Designing a minibinder for an anchovy galectin-3-like protein

The target was a galectin-3-like protein from Engraulis encrasicolus, possibly a single domain of it.

Target sequence: MGQTINLTAMTPLTPDQTLEVSGIIPAKAKYITLGLGKNMNDLAFYMEVRFEKNELVFNTREDCNWGKEIVKANPFVEGGRFEVRVDYTEHNFVAIINGKETTIPNKKKIYKTEMVLLNCDLILQGFNVKPTH

Starting binder sequence: MAELETITIKFAFTTTDEDGDEYEAEGEAELEAPPKYELSVTVDDDDPDELSIIITLYDLDGTVLAKKIITSKKRKKR

The two are predicted to dock like this:
């Protein structure tokens, strides 16, 4: 049994807001992706879990061009819980997974994102936007 | 001057049953949000024929400001 959700939220986020995403990772999951930006071609924050390569990848996208990947060991397992928090600050997007932080600099000092993209092999349980404090 | 922000949730949902048949549902909704809010989106797929997306806006004290439920019929893919 598998499940894929594509969710596009055209909800503005500004510094001092947090995005939380949670759910259950199905059998044979391939990808979980999460993006914050203006549109598909301009992502100030991008995260991808690659189950086949067993990688957690962070990147940015500017005018359709991907930046340099930050590659980490995949902390997620099939059948397990997926939980990610992303804190949006003036200077950084901070992804928090199991208490471990990965920081993506907000190099262009974007004061507002316009879209949240979620394209996931995931049984979605929560998608929340809230003040960081 | 407090301005309302438009929040648009678009979704496409695909599931595969134990026989390998794929089903999909899609939909969208708009809400007008005040300057201070918390947004919650949850999925209810308990019904075999329908998917519901529940979108709730709260104030910072936890009071519900707005709620939308989007129900979409699951369609067998191809």

All structures and outcomes here were computed, not measured, with each mutation's effect inferred from how a prediction model rated the interface.

The first variant changed the binder's phenylalanine 11 to histidine, phenylalanine 13 to tyrosine and valine 41 to isoleucine. As far as predicted binding went, the combination was neutral. Tyr13 added a hydrogen bond to the target's Gln3 and contact with its Ile5. His11 only grazed the target, as Phe11 had, and Ile41 kept valine's backbone hydrogen bond and side-chain contact with target Phe127. The starting design remained the parent sequence.

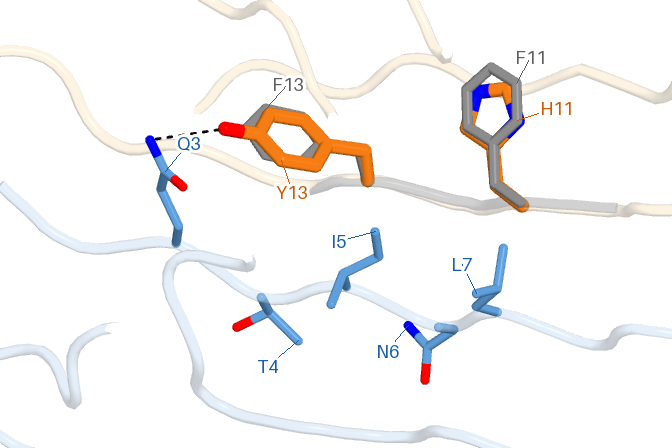
Phenylalanine 13 to tyrosine and phenylalanine 11 to histidine beside target residues Gln3 to Leu7, with old side chains in gray, new ones in orange and the target in blue. Only one of the repeated predictions is pictured each time, with dashes for its possible hydrogen bonds; only those that persist from model to model count as bonds in the text.

The phenylalanine 13 to tryptophan variant showed better predicted binding and became the parent sequence. The contacts did not explain why. Phe13, in the binder's first strand, had rested against the target's Gln3, whereas the larger indole only brushed Gln3 and Thr4. A salt bridge appeared between binder Glu5 and target Lys112, but it had also appeared in the previous variant without benefit.

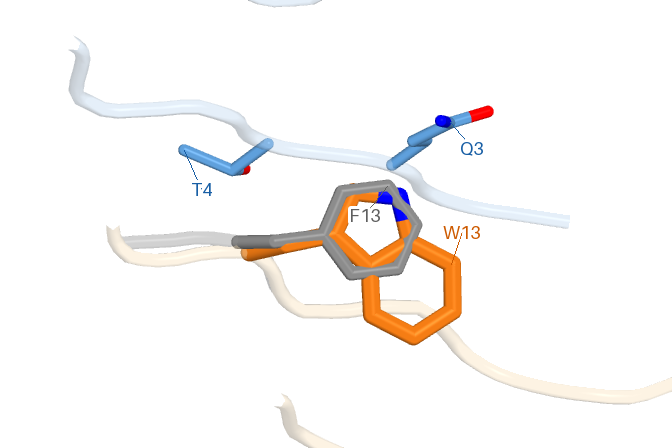
Phenylalanine 13 to tryptophan, with the target's Gln3 and Thr4.

With glutamate 5 changed to glutamine and threonine 8 to isoleucine, modelled binding strength seemed level with the parent's. Uncharged Gln5 gave up the salt bridge but stayed against the target's Pro12. Ile8, branched at the beta carbon like threonine and similarly suited to a strand, kept both the backbone hydrogen bond and the side-chain contact with target Met10. Neither the charge nor the hydroxyl looked essential, and the parent was retained.

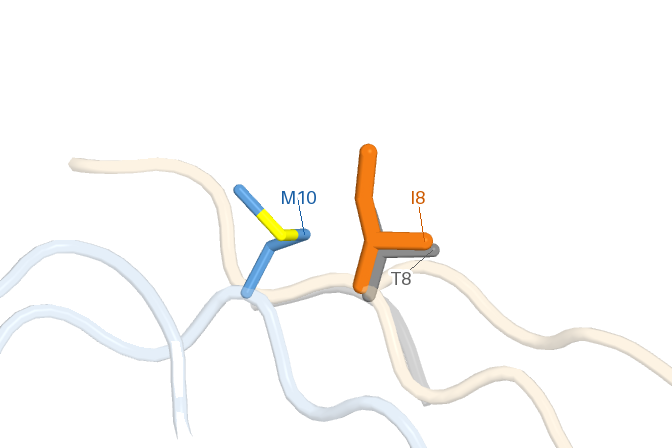
Threonine 8 to isoleucine, next to the target's Met10.

Mutating glutamate 5 to aspartate and phenylalanine 11 to isoleucine was neutral for predicted binding, so neither was kept. The shorter Asp5 lost its hold on the target, while Ile11 settled against the target's Leu7 and Ala9. The binder also shifted: its Lys10 replaced Thr8 as the backbone partner of target Met10, and its Ala12 bonded to target Thr8. The strands apparently could pair in another register at little cost.

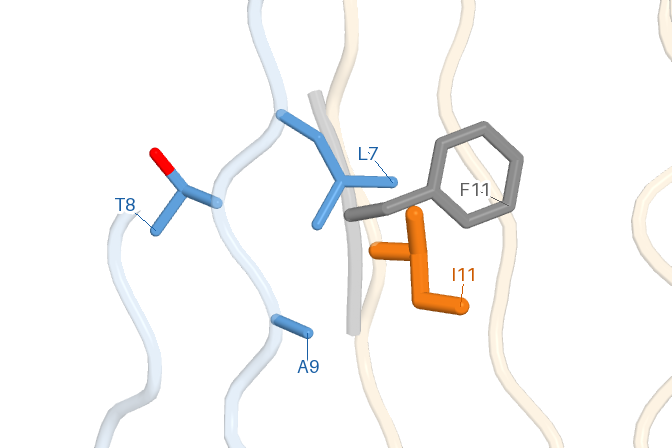
Phenylalanine 11 to isoleucine near the target's Leu7, Thr8 and Ala9, with the old binder laid onto the new pose.

The leucine 39 to phenylalanine variant showed poorer predicted binding and was dropped. Leu39, in the binder's third strand, had lain against the target's Val129 and bonded to its backbone. The ring preserved both interactions and also reached target Thr11 and Phe127, but neighboring binder Ser40 lost its hydrogen bond to target Asn128. A rigid ring may have fitted this space less well than a flexible chain, despite touching more.

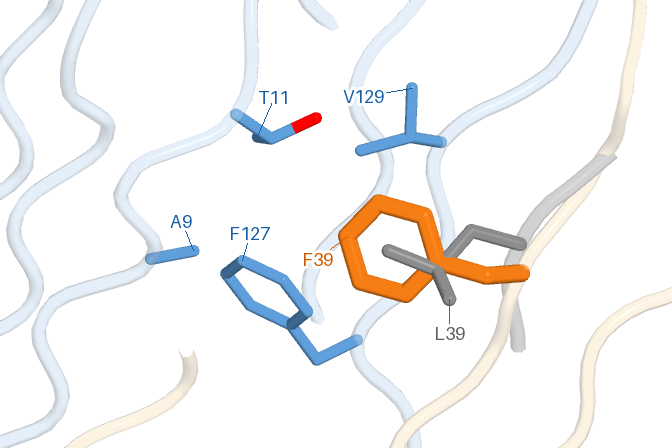
Leucine 39 to phenylalanine among the target's Ala9, Thr11, Phe127 and Val129.

After mutation of isoleucine 7 to valine, threonine 8 to isoleucine and threonine 16 to isoleucine, computed binding seemed on a par with the parent, which stayed in place. The smaller Val7 largely withdrew from the target's Thr11. Ile8 and Ile16 kept their backbone hydrogen bonds to target Met10 and Gly2, respectively. Such bonds do not involve the side chain, which probably helped these positions tolerate the swaps.

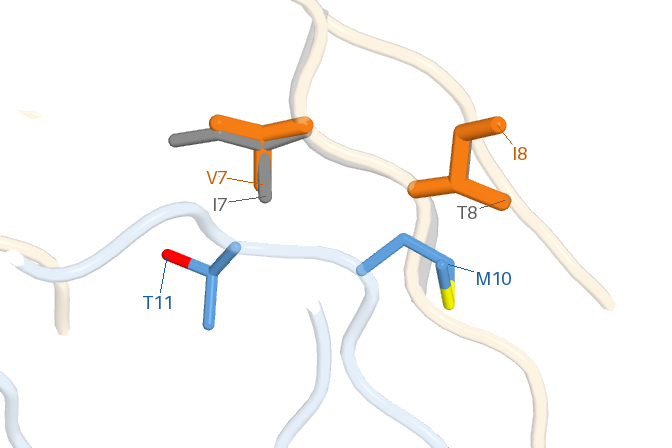
Threonine 8 to isoleucine and isoleucine 7 to valine, with the target's Met10 and Thr11.

For predicted binding, valine 41 to tyrosine was strongly detrimental, and it was discarded. Tyr41 kept valine's interactions with the target's Phe127 and even hydrogen-bonded to its Thr11. However, the binder's first strand suffered: Thr8 and Ile9 lost side-chain contact with target Met10 and Ala9, and the Glu5 salt bridge broke. Since isoleucine had been tolerated here, the likely problem was a long ring crowding the other binding strand.

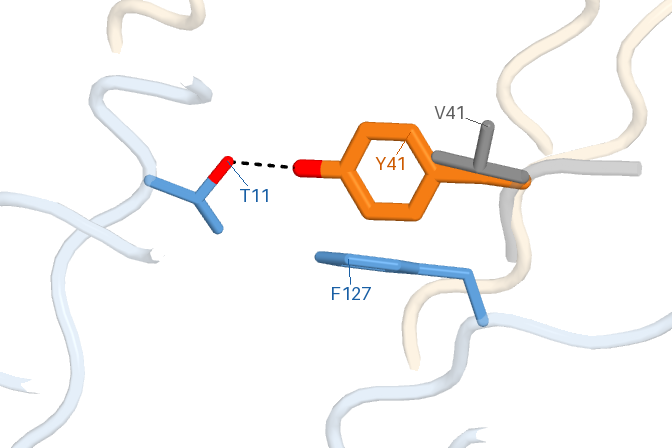
Valine 41 to tyrosine, with the target's Thr11 and Phe127.

The variant combining alanine 12 to tyrosine with leucine 60 to isoleucine showed better predicted binding and became the new parent. Tyr12 made the same backbone hydrogen bond to the target's Asn6 as alanine had, while Ile60, in a loop, lost leucine's contact with target Pro131. Binder Phe11 now sat against target Leu7. Tyrosine favors strands more than alanine does and may have steadied this stretch, though the two mutations' contributions could not be separated.

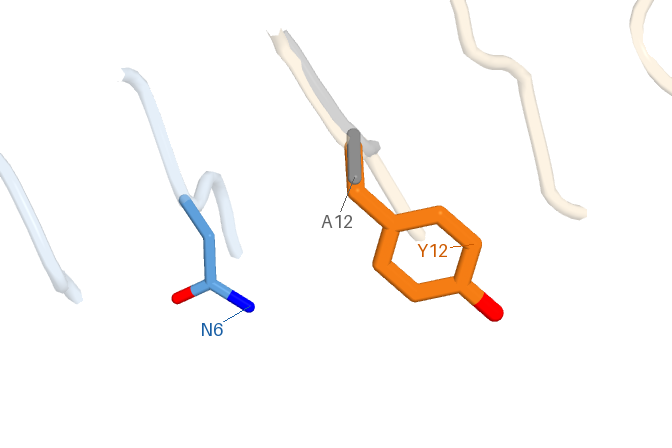
Alanine 12 to tyrosine, beside the target's Asn6.

With threonine 14 changed to methionine and tyrosine 37 to aspartate, expected binding strength was about level with the parent's, and the pair was left behind. Met14 lost threonine's side-chain hydrogen bond to the target's Thr4 but retained the backbone one. Asp37 gave up the loop's hydrogen bond to target Thr11, and binder Lys36 formed one instead, perhaps compensating.

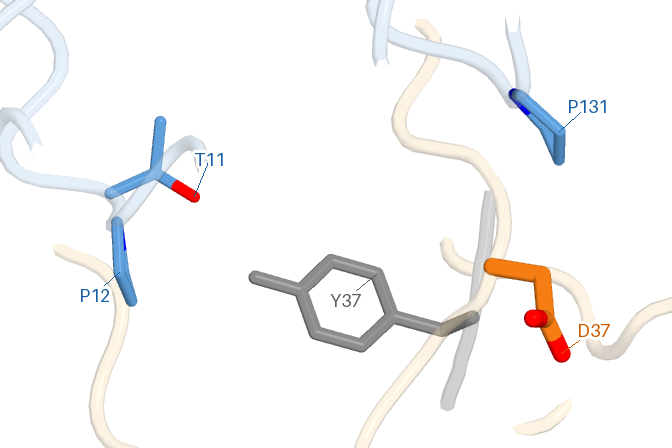
Tyrosine 37 to aspartate near the target's Thr11, Pro12 and Pro131.

Mutating tyrosine 12 to arginine and aspartate 45 to alanine was detrimental to predicted binding, so the parent stood. Arg12 no longer made the backbone hydrogen bond to the target's Asn6, and Ala45 lost what had been only a faint contact with target Gln3. Binder Ile9, Glu38 and Leu39 each lost a contact too. Disturbed strand pairing was a plausible cause, although the loop mutation may have contributed.

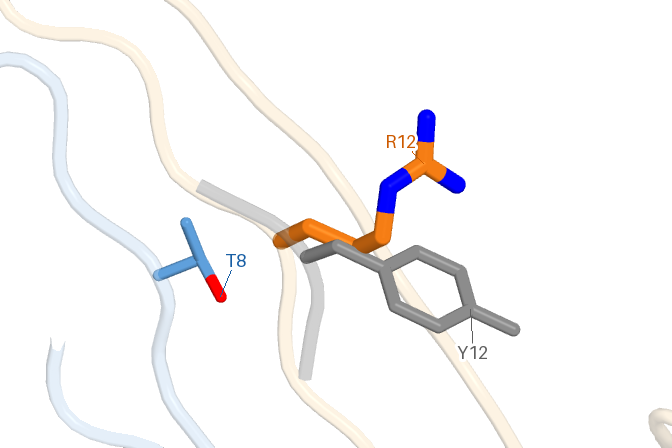
Tyrosine 12 to arginine near the target's Thr8, with the old binder laid onto the new pose.

The tyrosine 12 to isoleucine variant showed poorer modelled binding and was also set aside. The backbone bond to the target's Asn6 survived. Elsewhere, binder Leu39 lost contact with target Thr11 and binder Tyr37 gained one with target Val129. Isoleucine also favors strands, so that tendency alone could not account for the preference for tyrosine. The aromatic side chain seemed to matter in a way the contacts did not reveal.

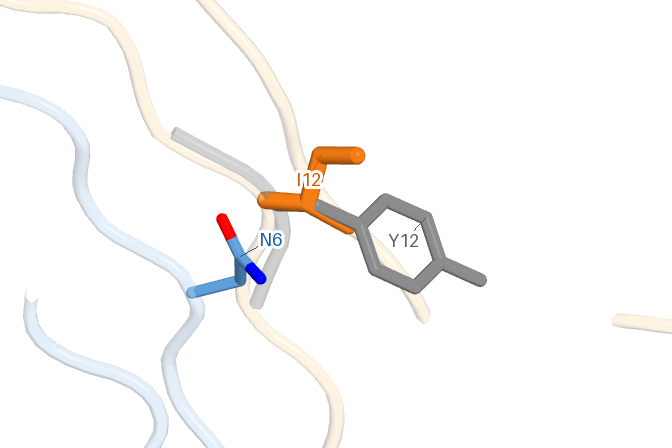
Tyrosine 12 to isoleucine, beside the target's Asn6.

For glutamate 5 to aspartate, leucine 39 to lysine and aspartate 45 to arginine together, predicted binding seemed level with the unchanged parent, which was kept. Lys39 retained the backbone bond to the target's Val129 but traded leucine's nonpolar contacts for a hydrogen bond to its Thr11. The long Arg45 reached target Ile123 and hydrogen-bonded to target Gln3 and the Leu124 backbone. Asp5 lost the salt bridge, so gains and losses may have cancelled.

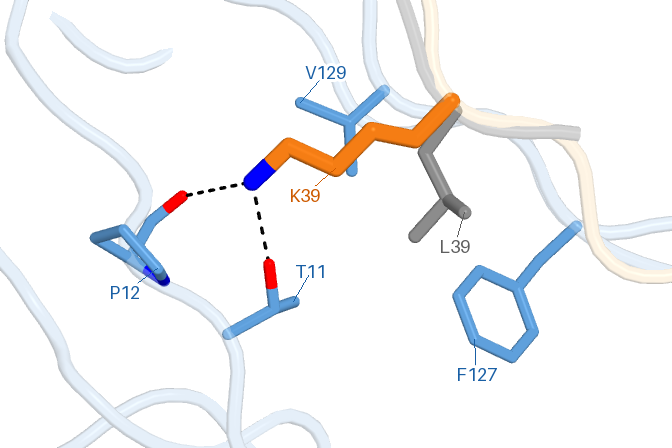
Leucine 39 to lysine among the target's Thr11, Pro12, Phe127 and Val129.

Changing glutamate 38 to aspartate and valine 43 to serine was strongly detrimental in the prediction, and both were rejected. Glu38 had lain along the target's Lys130 and Pro131, but the shorter aspartate reached only Lys130. Small, polar Ser43 lost valine's contacts with target Leu124 and Gln125, including a backbone hydrogen bond. In the binder's first strand, Trp13 lost a hydrogen bond it had by now formed with target Gln3, and Thr16 lost its bond to target Gly2. Weakening both ends of the third strand may have loosened the whole interface.

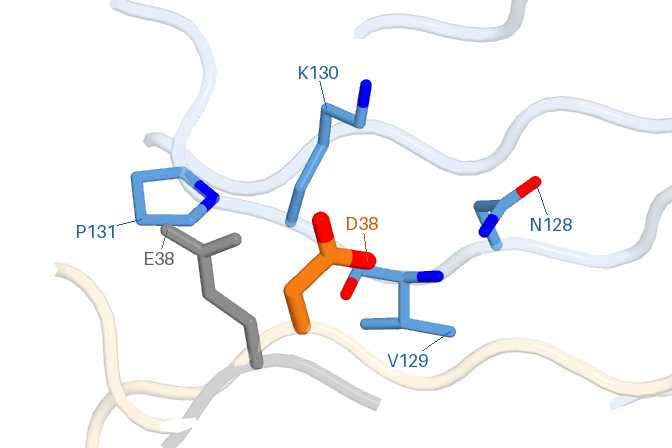
Glutamate 38 to aspartate, alongside the target's Asn128 to Pro131.

The variant with isoleucine 9 to valine, aspartate 17 to glutamate and threonine 63 to asparagine showed better predicted binding and took over as parent. Val9 stayed against the target's Leu7 but no longer reached its Ala9. Glu17 only skimmed target Met1, as aspartate had, and position 63 stayed clear of the target. The binder's Glu5 salt bridge and Tyr37 hydrogen bond both disappeared. The contacts offered no explanation for the gain, and no single mutation could be credited.

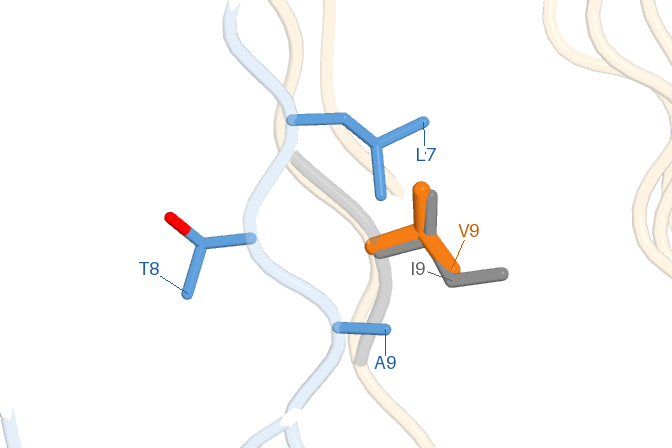
Isoleucine 9 to valine, with the target's Leu7, Thr8 and Ala9.

With glutamate 18 and glutamate 38 both changed to leucine, computed binding strength seemed far lower than the parent's, and neither mutation was kept. Leu18, in a loop, remained at the fringe of the target's Met1, and Leu38 still touched target Lys130 and Pro131. Yet binder Thr16 and Val43 lost their backbone bonds to target Met1 and Gln125. Removing a negative charge beside Lys130 may have hurt, but charge alone seemed insufficient, since the Asp38 variant had also fared badly.

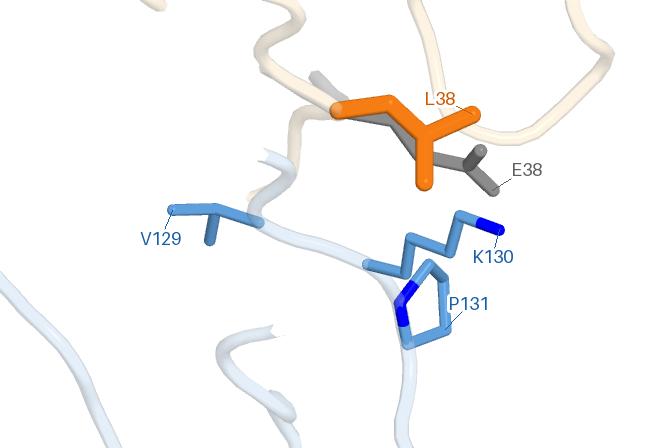
Glutamate 38 to leucine, against the target's Val129, Lys130 and Pro131.

Mutating valine 9 to methionine, lysine 10 to alanine and phenylalanine 11 to methionine was strongly detrimental to expected binding. Met9 touched the target's Ala9 instead of its Leu7, Met11 contacted its Ile5 and Leu7, and Ala10 kept the backbone bond to its Thr8. Binder Thr8, Glu38 and Leu39 all lost contacts. Replacing three consecutive residues with ones less inclined to form strands may have unsettled the sheet, and the parent was retained.

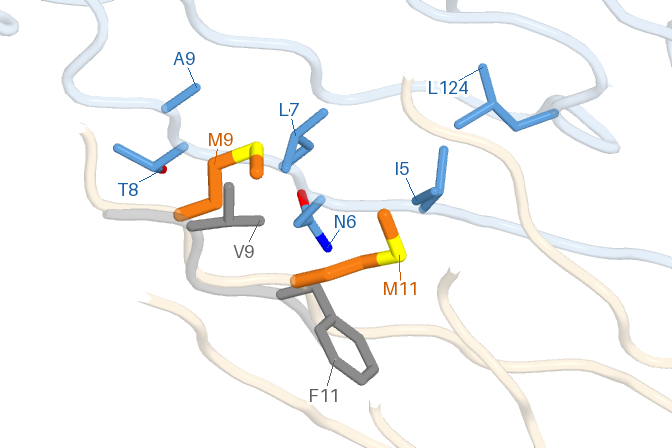
Valine 9 and phenylalanine 11 to methionine, with the target's Ile5 to Ala9 and Leu124.

That parent was the best design overall, with a confidently modelled interface and far better predicted binding than the start. It carried valine 9, tyrosine 12, tryptophan 13, glutamate 17, isoleucine 60 and asparagine 63.

Final sequence: MAELETITVKFYWTTTEEDGDEYEAEGEAELEAPPKYELSVTVDDDDPDELSIIITLYDIDGNVLAKKIITSKKRKKR

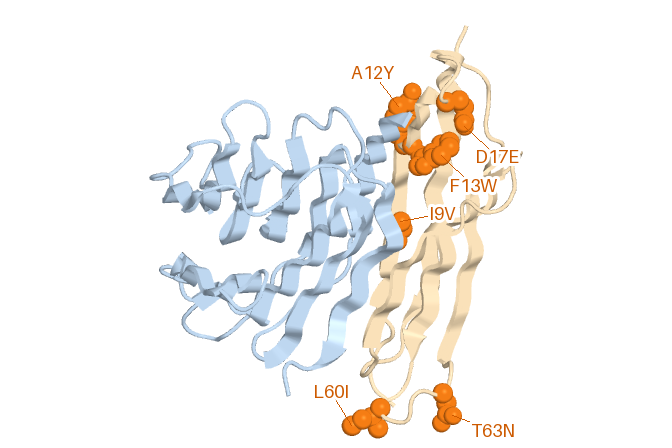
The final complex, with the target in pale blue, the binder in pale orange and side chains that differ from the start as orange spheres.

The predictions favored a binder that paired with two target strands through backbone hydrogen bonds. Binder positions 8, 10, 12, 14 and 16 ran along the target from Met10 to Met1, while 39, 41 and 43 bonded to its Val129, Phe127 and Gln125. The favored side chains were compact and nonpolar at 9, 41 and 43, facing target Leu7, Phe127 and Leu124, with leucine at 39 against Val129. Tyrosine at 12 and tryptophan at 13 had the most direct support, and Phe11 sat against target Leu7, though other residues had been tolerated there. Glutamate at 38, beside target Lys130 and Pro131, looked worth keeping, although it was never changed alone.

The predictions argued against aromatic rings at 39 and 41 and, less certainly, against serine at 43 or replacing positions 9 to 11 with methionine and alanine. Binder positions 5, 8 and 37 were forgiving, and extra side-chain hydrogen bonds or salt bridges brought no dependable gain.